Researcher: The most distinctive feature of this site is a phenylalanine on a loop of the target, an aromatic ring beside a surface built mostly from helices. The target is an SCP2 domain-containing protein from unclassified Achromatium, and the sequence may be one domain of it. The binder is a nanobody. Both chains are numbered sequentially, so the nanobody's numbers are not those of an antibody scheme.

Target sequence: MPYTRSCVSHYLTLPMQLLPQEVRYKIAAQILNMIFHKERNQGDLDFLENHQVRIALADANLDVLITLKNRQIYPITKDETPELTISGTIYDYLLLIAGREDPDTLFFQRRLSMQGDTGLGVHLKNFLAAIDYTTLPLGNFIQPTVNKGLSFYEWLM

Starting nanobody: QVQLVETGGGLVQAGGSLRLSCAASGNIPSPLFWGWYRQAPGKQRELVAAIFLGGLILYADSVQGRFTISRDNAKNAVYLQMNSLTPEDTAVYFCNAIILYPGPGPRAELYWGQGTQVTVSS

The predicted pose of the binder on its target:
Amino acid sequence: MPYTRSCVSHYLTLPMQLLPQEVRYKIAAQILNMIFHKERNQGDLDFLENHQVRIALADANLDVLITLKNRQIYPITKDETPELTISGTIYDYLLLIAGREDPDTLFFQRRLSMQGDTGLGVHLKNFLAAIDYTTLPLGNFIQPTVNKGLSFYEWLM
Amino acid sequence: QVQLVETGGGLVQAGGSLRLSCAASGNIPSPLFWGWYRQAPGKQRELVAAIFLGGLILYADSVQGRFTISRDNAKNAVYLQMNSLTPEDTAVYFCNAIILYPGPGPRAELYWGQGTQVTVSS
């Protein structure tokens, strides 16, 4: 089963891997700004101000390096060392966003992991734990994409 | 085999509008992704707008509210309506598309257009 999911993740991300890094990073940052619009405006992400965080899809060898400025998420396309890296599989990120798995459970089971600045890591964990995933503004595109992605992975199981 | 052809560029006064079109030749599946990009002299190519097969649309901050991307799946075409143009919008505009081909070992192909010049005079 894990082998099948890894193969699926590789196939599903092939189109994104064809795009230049700059384009992928801009797409990822805009999606994050849309998903966390409420939390950004409430100041819940202000701990990221001028810090560099890498978000990695371990099973697809894809990532994005981001920072926060004036409550907006920006991609960092320069060659900079991240202060913190959060890593997980596509399936586990989908479970998180859909509210089908608790972030503390995912970290305890090592399905999500963090490396780097401990203080920044504690803030990020607390942020993820405080989100009401049932109210995320996934909209008419992101919500069906998450649902179809989860169904597809689970069909292969 | 597949070629992307941009049309609709040209010279326009500041405050004006242009509509760019990009069409794919050949019998192809509807692209998973269309993107519009621009490259001004001496600058790197930058993403302007993108549209996914499922309907997700993204814009660069500099064009948000002024530009509108749309697609016609029947014609395998993507469009960029550019309103309220300023001289800073002057660039060569490129489209690209990602097409996923079915079959054993499905494959994805990225295609770029050759570009169309947009010039906005003050």
């Amino acid at each position: 089963m894990p082998y099948t999911r890894s193969c699926v993740s590789h196939y599903l991300t092939l189109p994104m891997q064809l795009l230049p890094q700059e384009v992928r990073y801009k797409i990822a940052a805009q999606i994050l700004n849309m998903i966390f619009h409420k939390e950004r405006n409430q100041g819940d992400l202000d701990f990221l101000e001028n810090h560099q965080v890498r978000i990695a899809l371990a099973d697809a060898n894809l990532d994005v390096l981001i920072t926060l400025k004036n409550r907006q998420i920006y991609p960092i396309t320069k060659d900079e060392t991240p202060e913190l890296t959060i890593s997980g599989t596509i399936y586990d990120y989908l479970l998180l966003i859909a509210g089908r798995e608790d972030p503390d459970t995912l970290f305890f089971q090592r399905r999500l992991s963090m490396q780097g600045d401990t203080g920044l890591g504690v803030h990020l964990k607390n942020f993820l734990a405080a989100i009401d995933y049932t109210t995320l503004p996934l909209g008419n595109f992101i919500q069906p994409t998450v649902n179809k992605g989860l169904s597809f992975y689970e069909w292969l199981m | 085999q597949v070629q992307l052809v941009e049309t609709g560029g040209g010279l326009v006064q500041a405050g004006g509008s242009l509509r760019l079109s990009c069409a794919a030749s050949g019998n192809i599946p509807s692209p998973l992704f269309w993107g519009w990009y621009r490259q001004a002299p001496g600058k790197q190519r930058e993403l302007v707008a993108a549209i996914f097969l499922g309907g997700l649309i993204l814009y660069a901050d500099s064009v948000q509210g002024r530009f509108t991307i749309s697609r016609d799946n029947a014609k395998n075409a993507v469009y960029l309506q550019m309103n309220s143009l300023t001289p800073e919008d002057t660039a060569v505009y490129f489209c690209n598309a990602i097409i996923l081909y079915p079959g054993p070992g499905p494959r994805a192909e990225l295609y770029w257009g050759q570009g169309t010049q947009v010039t906005v005079s003050s």

What meets that phenylalanine at the start?

Modeller: The ring is the target's Phe141, and two CDR2 residues of the binder, Phe52 and Leu56, pack against it. Leu56 also covers the target's Met34, while Phe52 and Leu58 reach Ile27. In CDR1, Leu32 lies on Pro15 and Phe33 on Leu19 and Ile27. CDR3 supplies Ile98, Pro106, Ala108 and Leu110, which meet a stretch running from Tyr11 to Leu19. Most of these contacts are hydrophobic, though Lys26 and Gln30 of the target bring polar groups. Structures and outcomes alike are computed: a mutant ranks better or worse by its predicted interface, not by a measured affinity. The starting design is the first reference, and only a mutant that ranks better replaces it.

Researcher: Start with Leu56 in CDR2, which touches both Met34 and Phe141. What does the substitution L56V do?

Modeller: It ranks worse, so the reference stays. Leu56 rests on Met34 and Phe141, but the model can't place Val56 with confidence, so its contacts can't be compared. Valine is still hydrophobic but smaller, and may cover less of those two residues here.

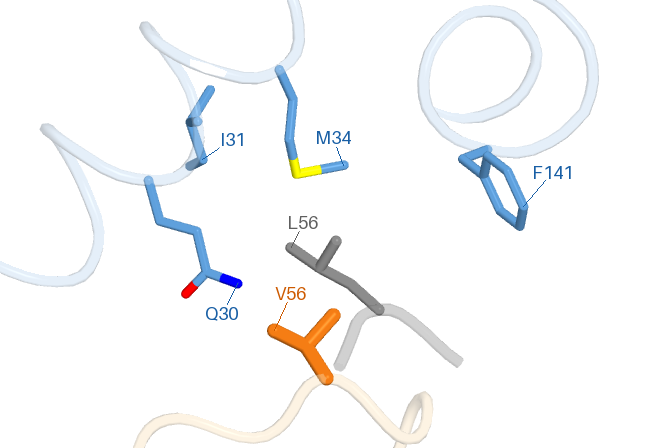
Close-up of L56V, with the old side chain gray, the new one orange and the target's Gln30, Ile31, Met34 and Phe141 blue. Each close-up shows one of several predicted models, with close polar atoms joined by dashes; the text follows the consensus of the predictions, so the two can differ.

Researcher: And L56T, at the same position?

Modeller: Predicted affinity decreases sharply, and the reference is unchanged. Again the placement of the new side chain is uncertain. Threonine is about the size of valine but carries a hydroxyl group, which probably suits the greasy surroundings of Met34 and Phe141 poorly.

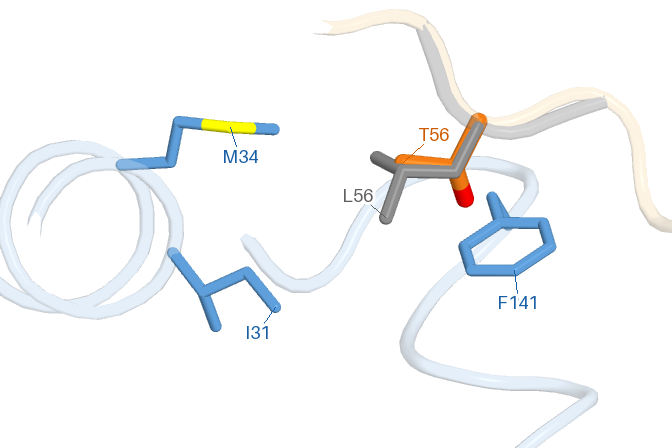
L56T laid onto the earlier design's pose, near the target's Ile31, Met34 and Phe141.

Researcher: Over in CDR3, Pro106 packs on the target's Tyr11. What about P106A?

Modeller: The modelled interaction stays about as strong, so the reference is kept. Ala106 only grazes Tyr11, as expected of a smaller side chain, and the hydrogen bond from the backbone of the binder's Tyr59 to Gln30 disappears as well. Neither loss shows in the ranking, which suggests that this reference depends little on either contact.

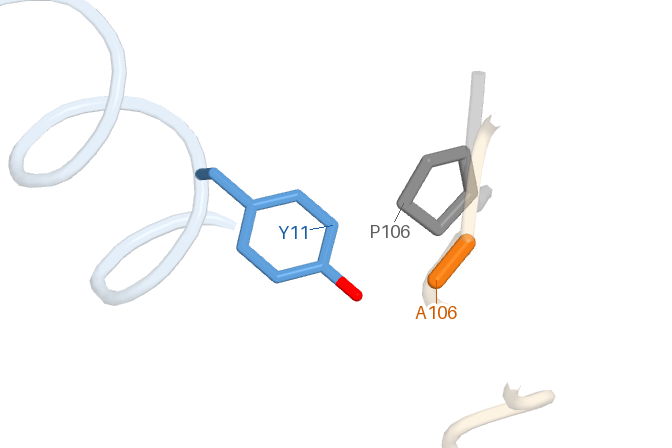
P106A beside the target's Tyr11.

Researcher: Back to Leu56, this time with L56P.

Modeller: This mutant ranks far worse and is not carried forward. No reliable position emerges for Pro56, so the contacts with Met34 and Phe141 can't be traced. Proline is hydrophobic, but its ring restricts the backbone, and that may not suit this point in CDR2.

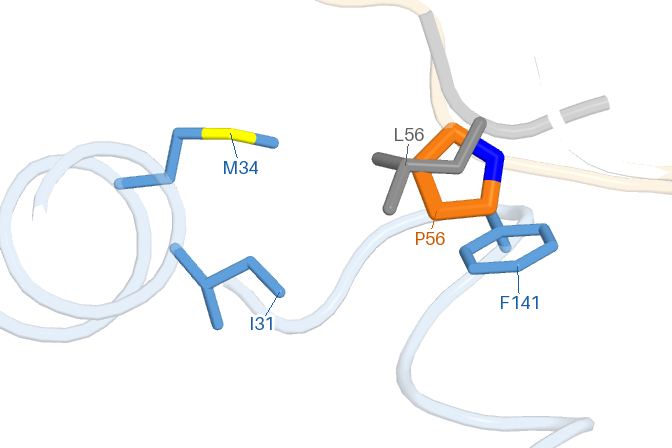
L56P laid onto the earlier design's pose, near the target's Ile31, Met34 and Phe141.

Researcher: Next door is Gly55, which has no side chain and makes only slight contact with Phe141. How does G55I fare?

Modeller: Predicted affinity increases, and G55I becomes the reference. Ile55 now packs on Phe141, where glycine has nothing to offer, and this added hydrophobic surface is a likely reason for the gain. The whole pose also shifts, however. Phe33 picks up Val23 and Leu58 picks up Lys26, while Tyr37 loses Val23, Leu56 loses Phe141 and the Tyr59 backbone bond to Gln30 goes. The improvement can't be pinned on one contact.

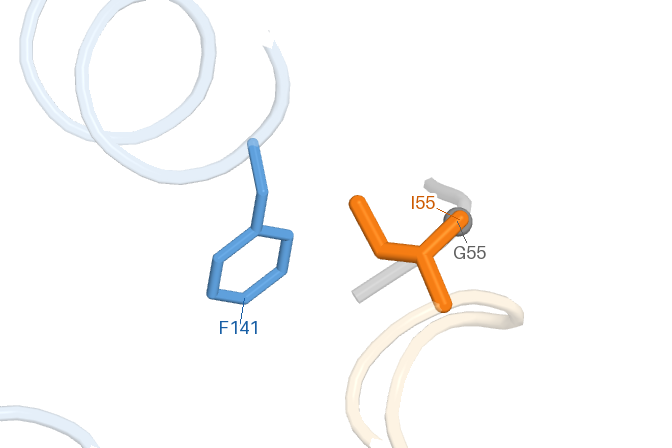
G55I facing the target's Phe141.

Researcher: With Ile55 in place, consider Leu110 in CDR3, which now has only a light touch on Leu18. What does L110F do?

Modeller: It is expected to reduce affinity by a large margin, so Ile55 alone remains the reference. The position of Phe110 is not predicted with confidence. So slight a contact with Leu18 doesn't account for so large a drop; the bulkier aromatic ring may simply fit badly here.

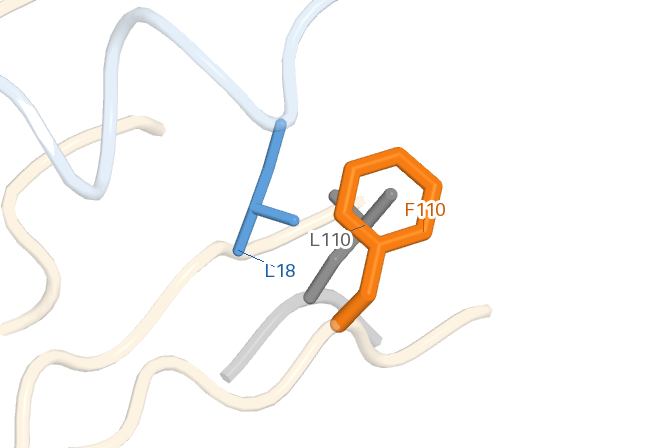
L110F near the target's Leu18.

Researcher: Leu58 in CDR2 spans Lys26, Ile27 and Gln30. What about L58I?

Modeller: There is no real change in rank, and the reference holds. Ile58 keeps Lys26 and Ile27 but gives up Gln30. Leucine and isoleucine are equally hydrophobic and the same size, which probably explains why the exchange costs so little.

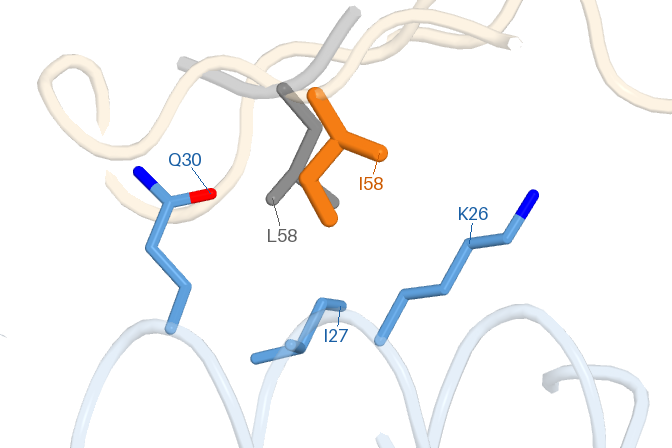
L58I against the target's Lys26, Ile27 and Gln30.

Researcher: In CDR1, Phe33 packs on Leu19 and Val23. Try F33L.

Modeller: The modelled interaction gets weaker, and Phe33 stays in the reference. Leu33 still covers Leu19 but no longer reaches Val23. Its side chain is hydrophobic too, so the shortfall is more likely one of size than of polarity.

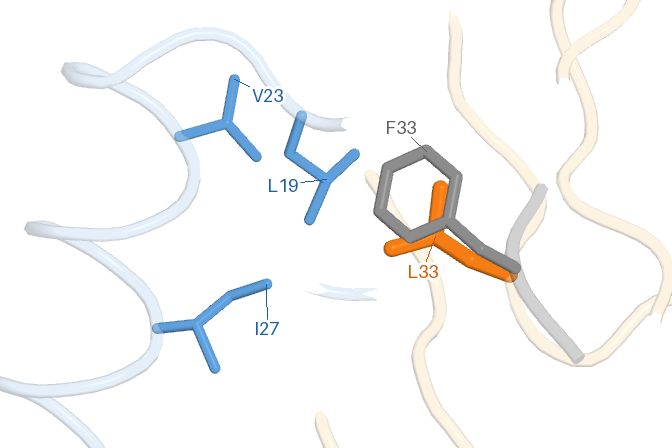
F33L near the target's Leu19, Val23 and Ile27.

Researcher: Now two substitutions together in CDR2, F52G and L58W. In this reference Phe52 packs on Met16 and Ile27, and Leu58 on Lys26, Ile27 and Gln30.

Modeller: The double mutant ranks far worse, leaving the reference as it is. Neither new residue has a dependable placement. Glycine removes the whole aromatic side chain from Met16 and Ile27, which could well be costly, but tryptophan at 58 changes at the same time, so the damage can't be divided between them.

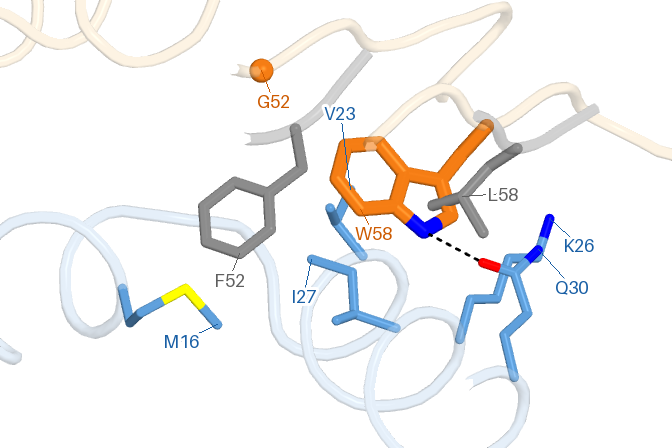
F52G and L58W around the target's Met16, Val23, Lys26, Ile27 and Gln30.

Researcher: Another pair, F33D in CDR1 and A108F in CDR3. Ala108 sits on Leu14 and Pro15.

Modeller: Predicted affinity falls steeply, and the pair is dropped. The model is unsure of both side chains. Aspartate would put a negative charge where Phe33 meets Leu19 and Val23, a probable penalty, yet the much larger residue at 108 may contribute too. Nothing here separates the two.

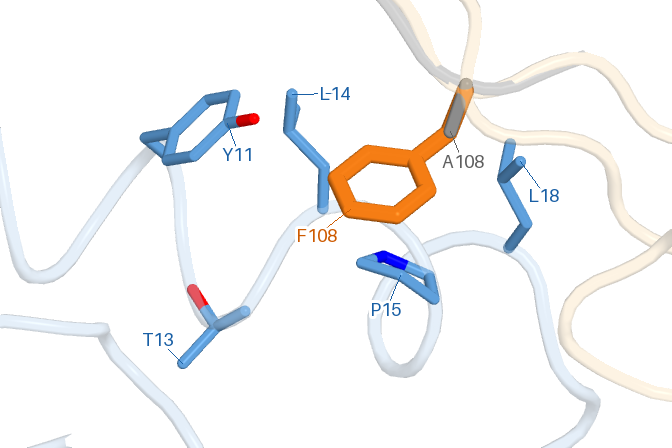
A108F, from the F33D and A108F mutant, laid onto the earlier design's pose near the target's Tyr11, Thr13, Leu14, Pro15 and Leu18.

Researcher: And the pair I55V with L58D?

Modeller: This one is also predicted to bind much more weakly, so Ile55 and Leu58 are retained. Neither replacement settles into a trustworthy position. Asp58 lies near Lys26, and opposite charges can attract, but any such benefit doesn't rescue the mutant. Losing the hydrophobic side chain over Ile27 may outweigh it, though the share owed to I55V is unknown.

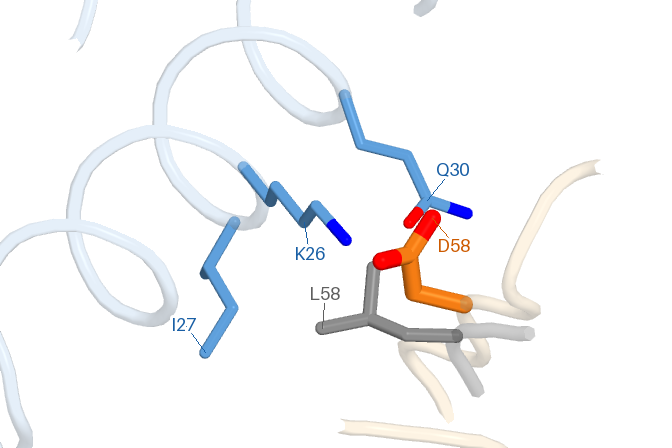
L58D, from the I55V and L58D mutant, near the target's Lys26, Ile27 and Gln30.

Researcher: Take Phe52 by itself, with F52M.

Modeller: F52M ranks worse, and the reference keeps its phenylalanine. Met52 holds on to Ile27 but loses Met16. Methionine is hydrophobic yet lacks the aromatic ring, which may be what covers both target residues at once.

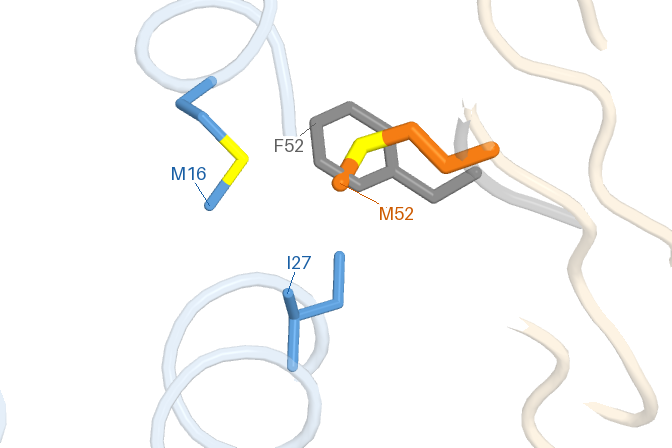
F52M near the target's Met16 and Ile27.

Researcher: Return to position 55, where Ile55 packs on Phe141. What does I55W do?

Modeller: It is expected to enhance affinity by a wide margin, and Trp55 enters the reference. The contact with Phe141 remains, and Met34 and Ile142 join it. The simplest reading is size: a large aromatic side chain covers more of this hydrophobic patch than isoleucine can.

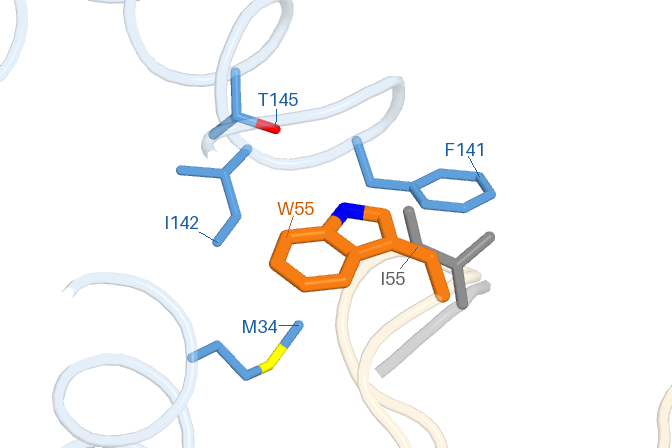
I55W among the target's Met34, Phe141, Ile142 and Thr145.

Researcher: With Trp55 present, Leu56 lies on Ile27, Gln30 and Ile31. How about L56K?

Modeller: The modelled interaction becomes far weaker, so Leu56 stays for now. Lys56 can't be placed reliably. A positive charge is a poor match for Ile27 and Ile31, and Gln30 alone evidently doesn't make up for it in the prediction.

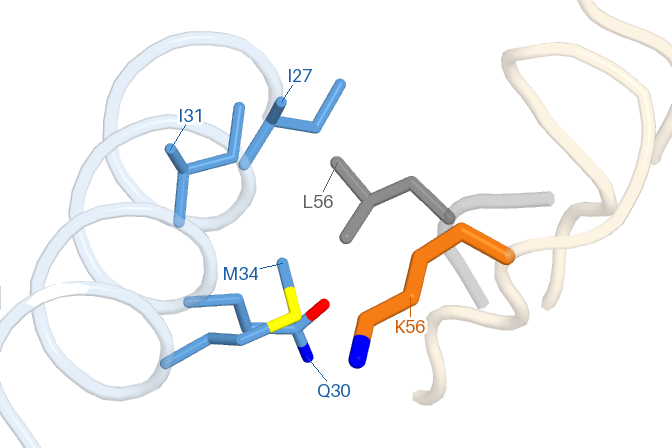
L56K near the target's Ile27, Gln30, Ile31 and Met34.

Researcher: Next, L56V and L58I in one mutant. Each has been seen singly, but before Trp55 was there.

Modeller: Together they rank better, and the pair joins Trp55 in the new reference. Val56 keeps Ile27, Gln30 and Ile31, and Ile58 keeps Lys26, Ile27 and Gln30. Elsewhere, Phe33 gains Ile27, Trp55 gains a hydrogen bond to Thr145, and Leu100 in CDR3 gains Leu14. Alone, L56V ranks worse beside Gly55, and L58I makes no difference beside Ile55. The surroundings at 55 probably matter, but neither substitution is tested singly with Trp55, so the credit stays shared.

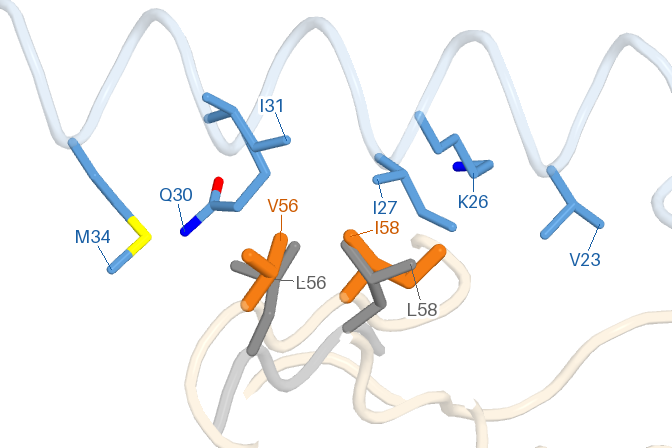
L56V and L58I near the target's Val23, Lys26, Ile27, Gln30, Ile31 and Met34.

Researcher: On this reference, what happens with F52Q?

Modeller: Predicted affinity drops heavily, and Phe52 remains. Gln52 still packs on Ile27 but loses Met16, the same listed change as with methionine, yet the fall is larger. Glutamine's polar amide is a plausible reason, since methionine is at least hydrophobic.

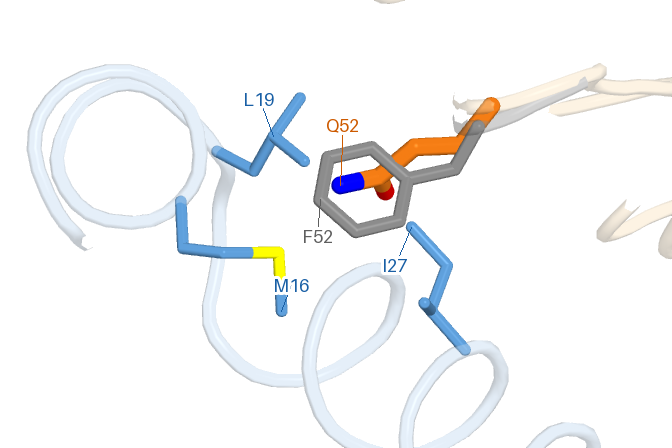
F52Q near the target's Met16, Leu19 and Ile27.

Researcher: Glu109 in CDR3 only just meets Leu18. Does E109Y alter anything?

Modeller: Hardly: the mutant ranks level with the reference, which is retained. Tyr109 makes the same marginal contact with Leu18. The substitution removes a charge and adds an aromatic ring, but with so little of either side chain against the target, a flat result is unsurprising.

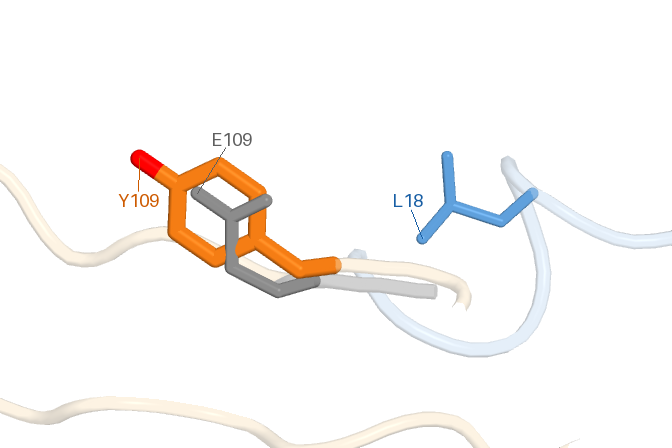
E109Y near the target's Leu18.

Researcher: And G105R, also in CDR3?

Modeller: Predicted affinity is essentially unchanged, so the reference stands. Neither Gly105 nor Arg105 keeps a lasting contact with the target. The added positive charge apparently finds no partner there.

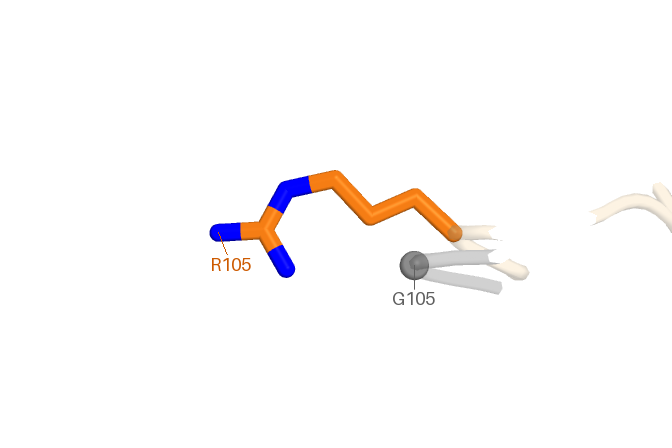
G105R, with no target residue close enough to be drawn.

Researcher: Which design comes out on top, and how does it compare with the start?

Modeller: The best is the reference carrying G55W, L56V and L58I relative to the start. It ranks far better than the starting design, and its interface is modelled with confidence.

Best design: QVQLVETGGGLVQAGGSLRLSCAASGNIPSPLFWGWYRQAPGKQRELVAAIFLGWVIIYADSVQGRFTISRDNAKNAVYLQMNSLTPEDTAVYFCNAIILYPGPGPRAELYWGQGTQVTVSS

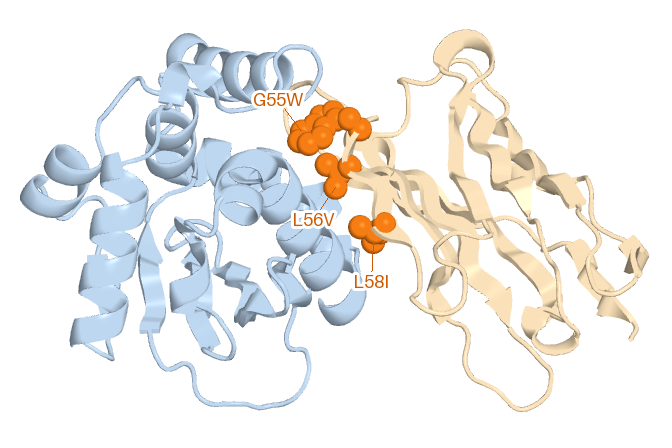
The whole complex, with the target pale blue, the binder pale orange and the side chains that differ from the start shown as orange spheres.

Researcher: So what does this target want from a binder?

Modeller: Above all, the predictions favor a large aromatic side chain at position 55, facing the target's Phe141, Met34 and Ile142. Glycine, isoleucine and tryptophan rank in rising order there, and in the best design Trp55 also bonds to Thr145.

Position 52 favors phenylalanine, over Met16 and Ile27. Methionine ranks worse and glutamine far worse; glycine fails only in company with L58W, so that case is less clear. Position 33 likewise favors phenylalanine over leucine, against Leu19, Val23 and Ile27. Aspartate there appears only in a failed pair.

Positions 56 and 58 call for hydrophobic side chains along Ile27, Gln30 and Ile31, with Lys26 alongside 58. Shape and context matter at 56: valine ranks worse beside Gly55 but belongs to the better pair beside Trp55, while threonine, proline and lysine all rank far worse. At 58, isoleucine does as well as leucine; tryptophan and aspartate are seen only in failed pairs.

In CDR3, the best design's Ile98, Leu100, Pro106 and Ala108 cover the stretch from Tyr11 to Leu19. Pro106 tolerates alanine in the starting design, whereas Leu110 is better left alone, as phenylalanine ranks far worse for reasons the contacts don't show. Positions 105 and 109 offer little leverage in the substitutions tried. The main thing to avoid is polarity or charge in the hydrophobic core of CDR2. All of this is what the predictions favor; whether any of these designs really binds is unknown.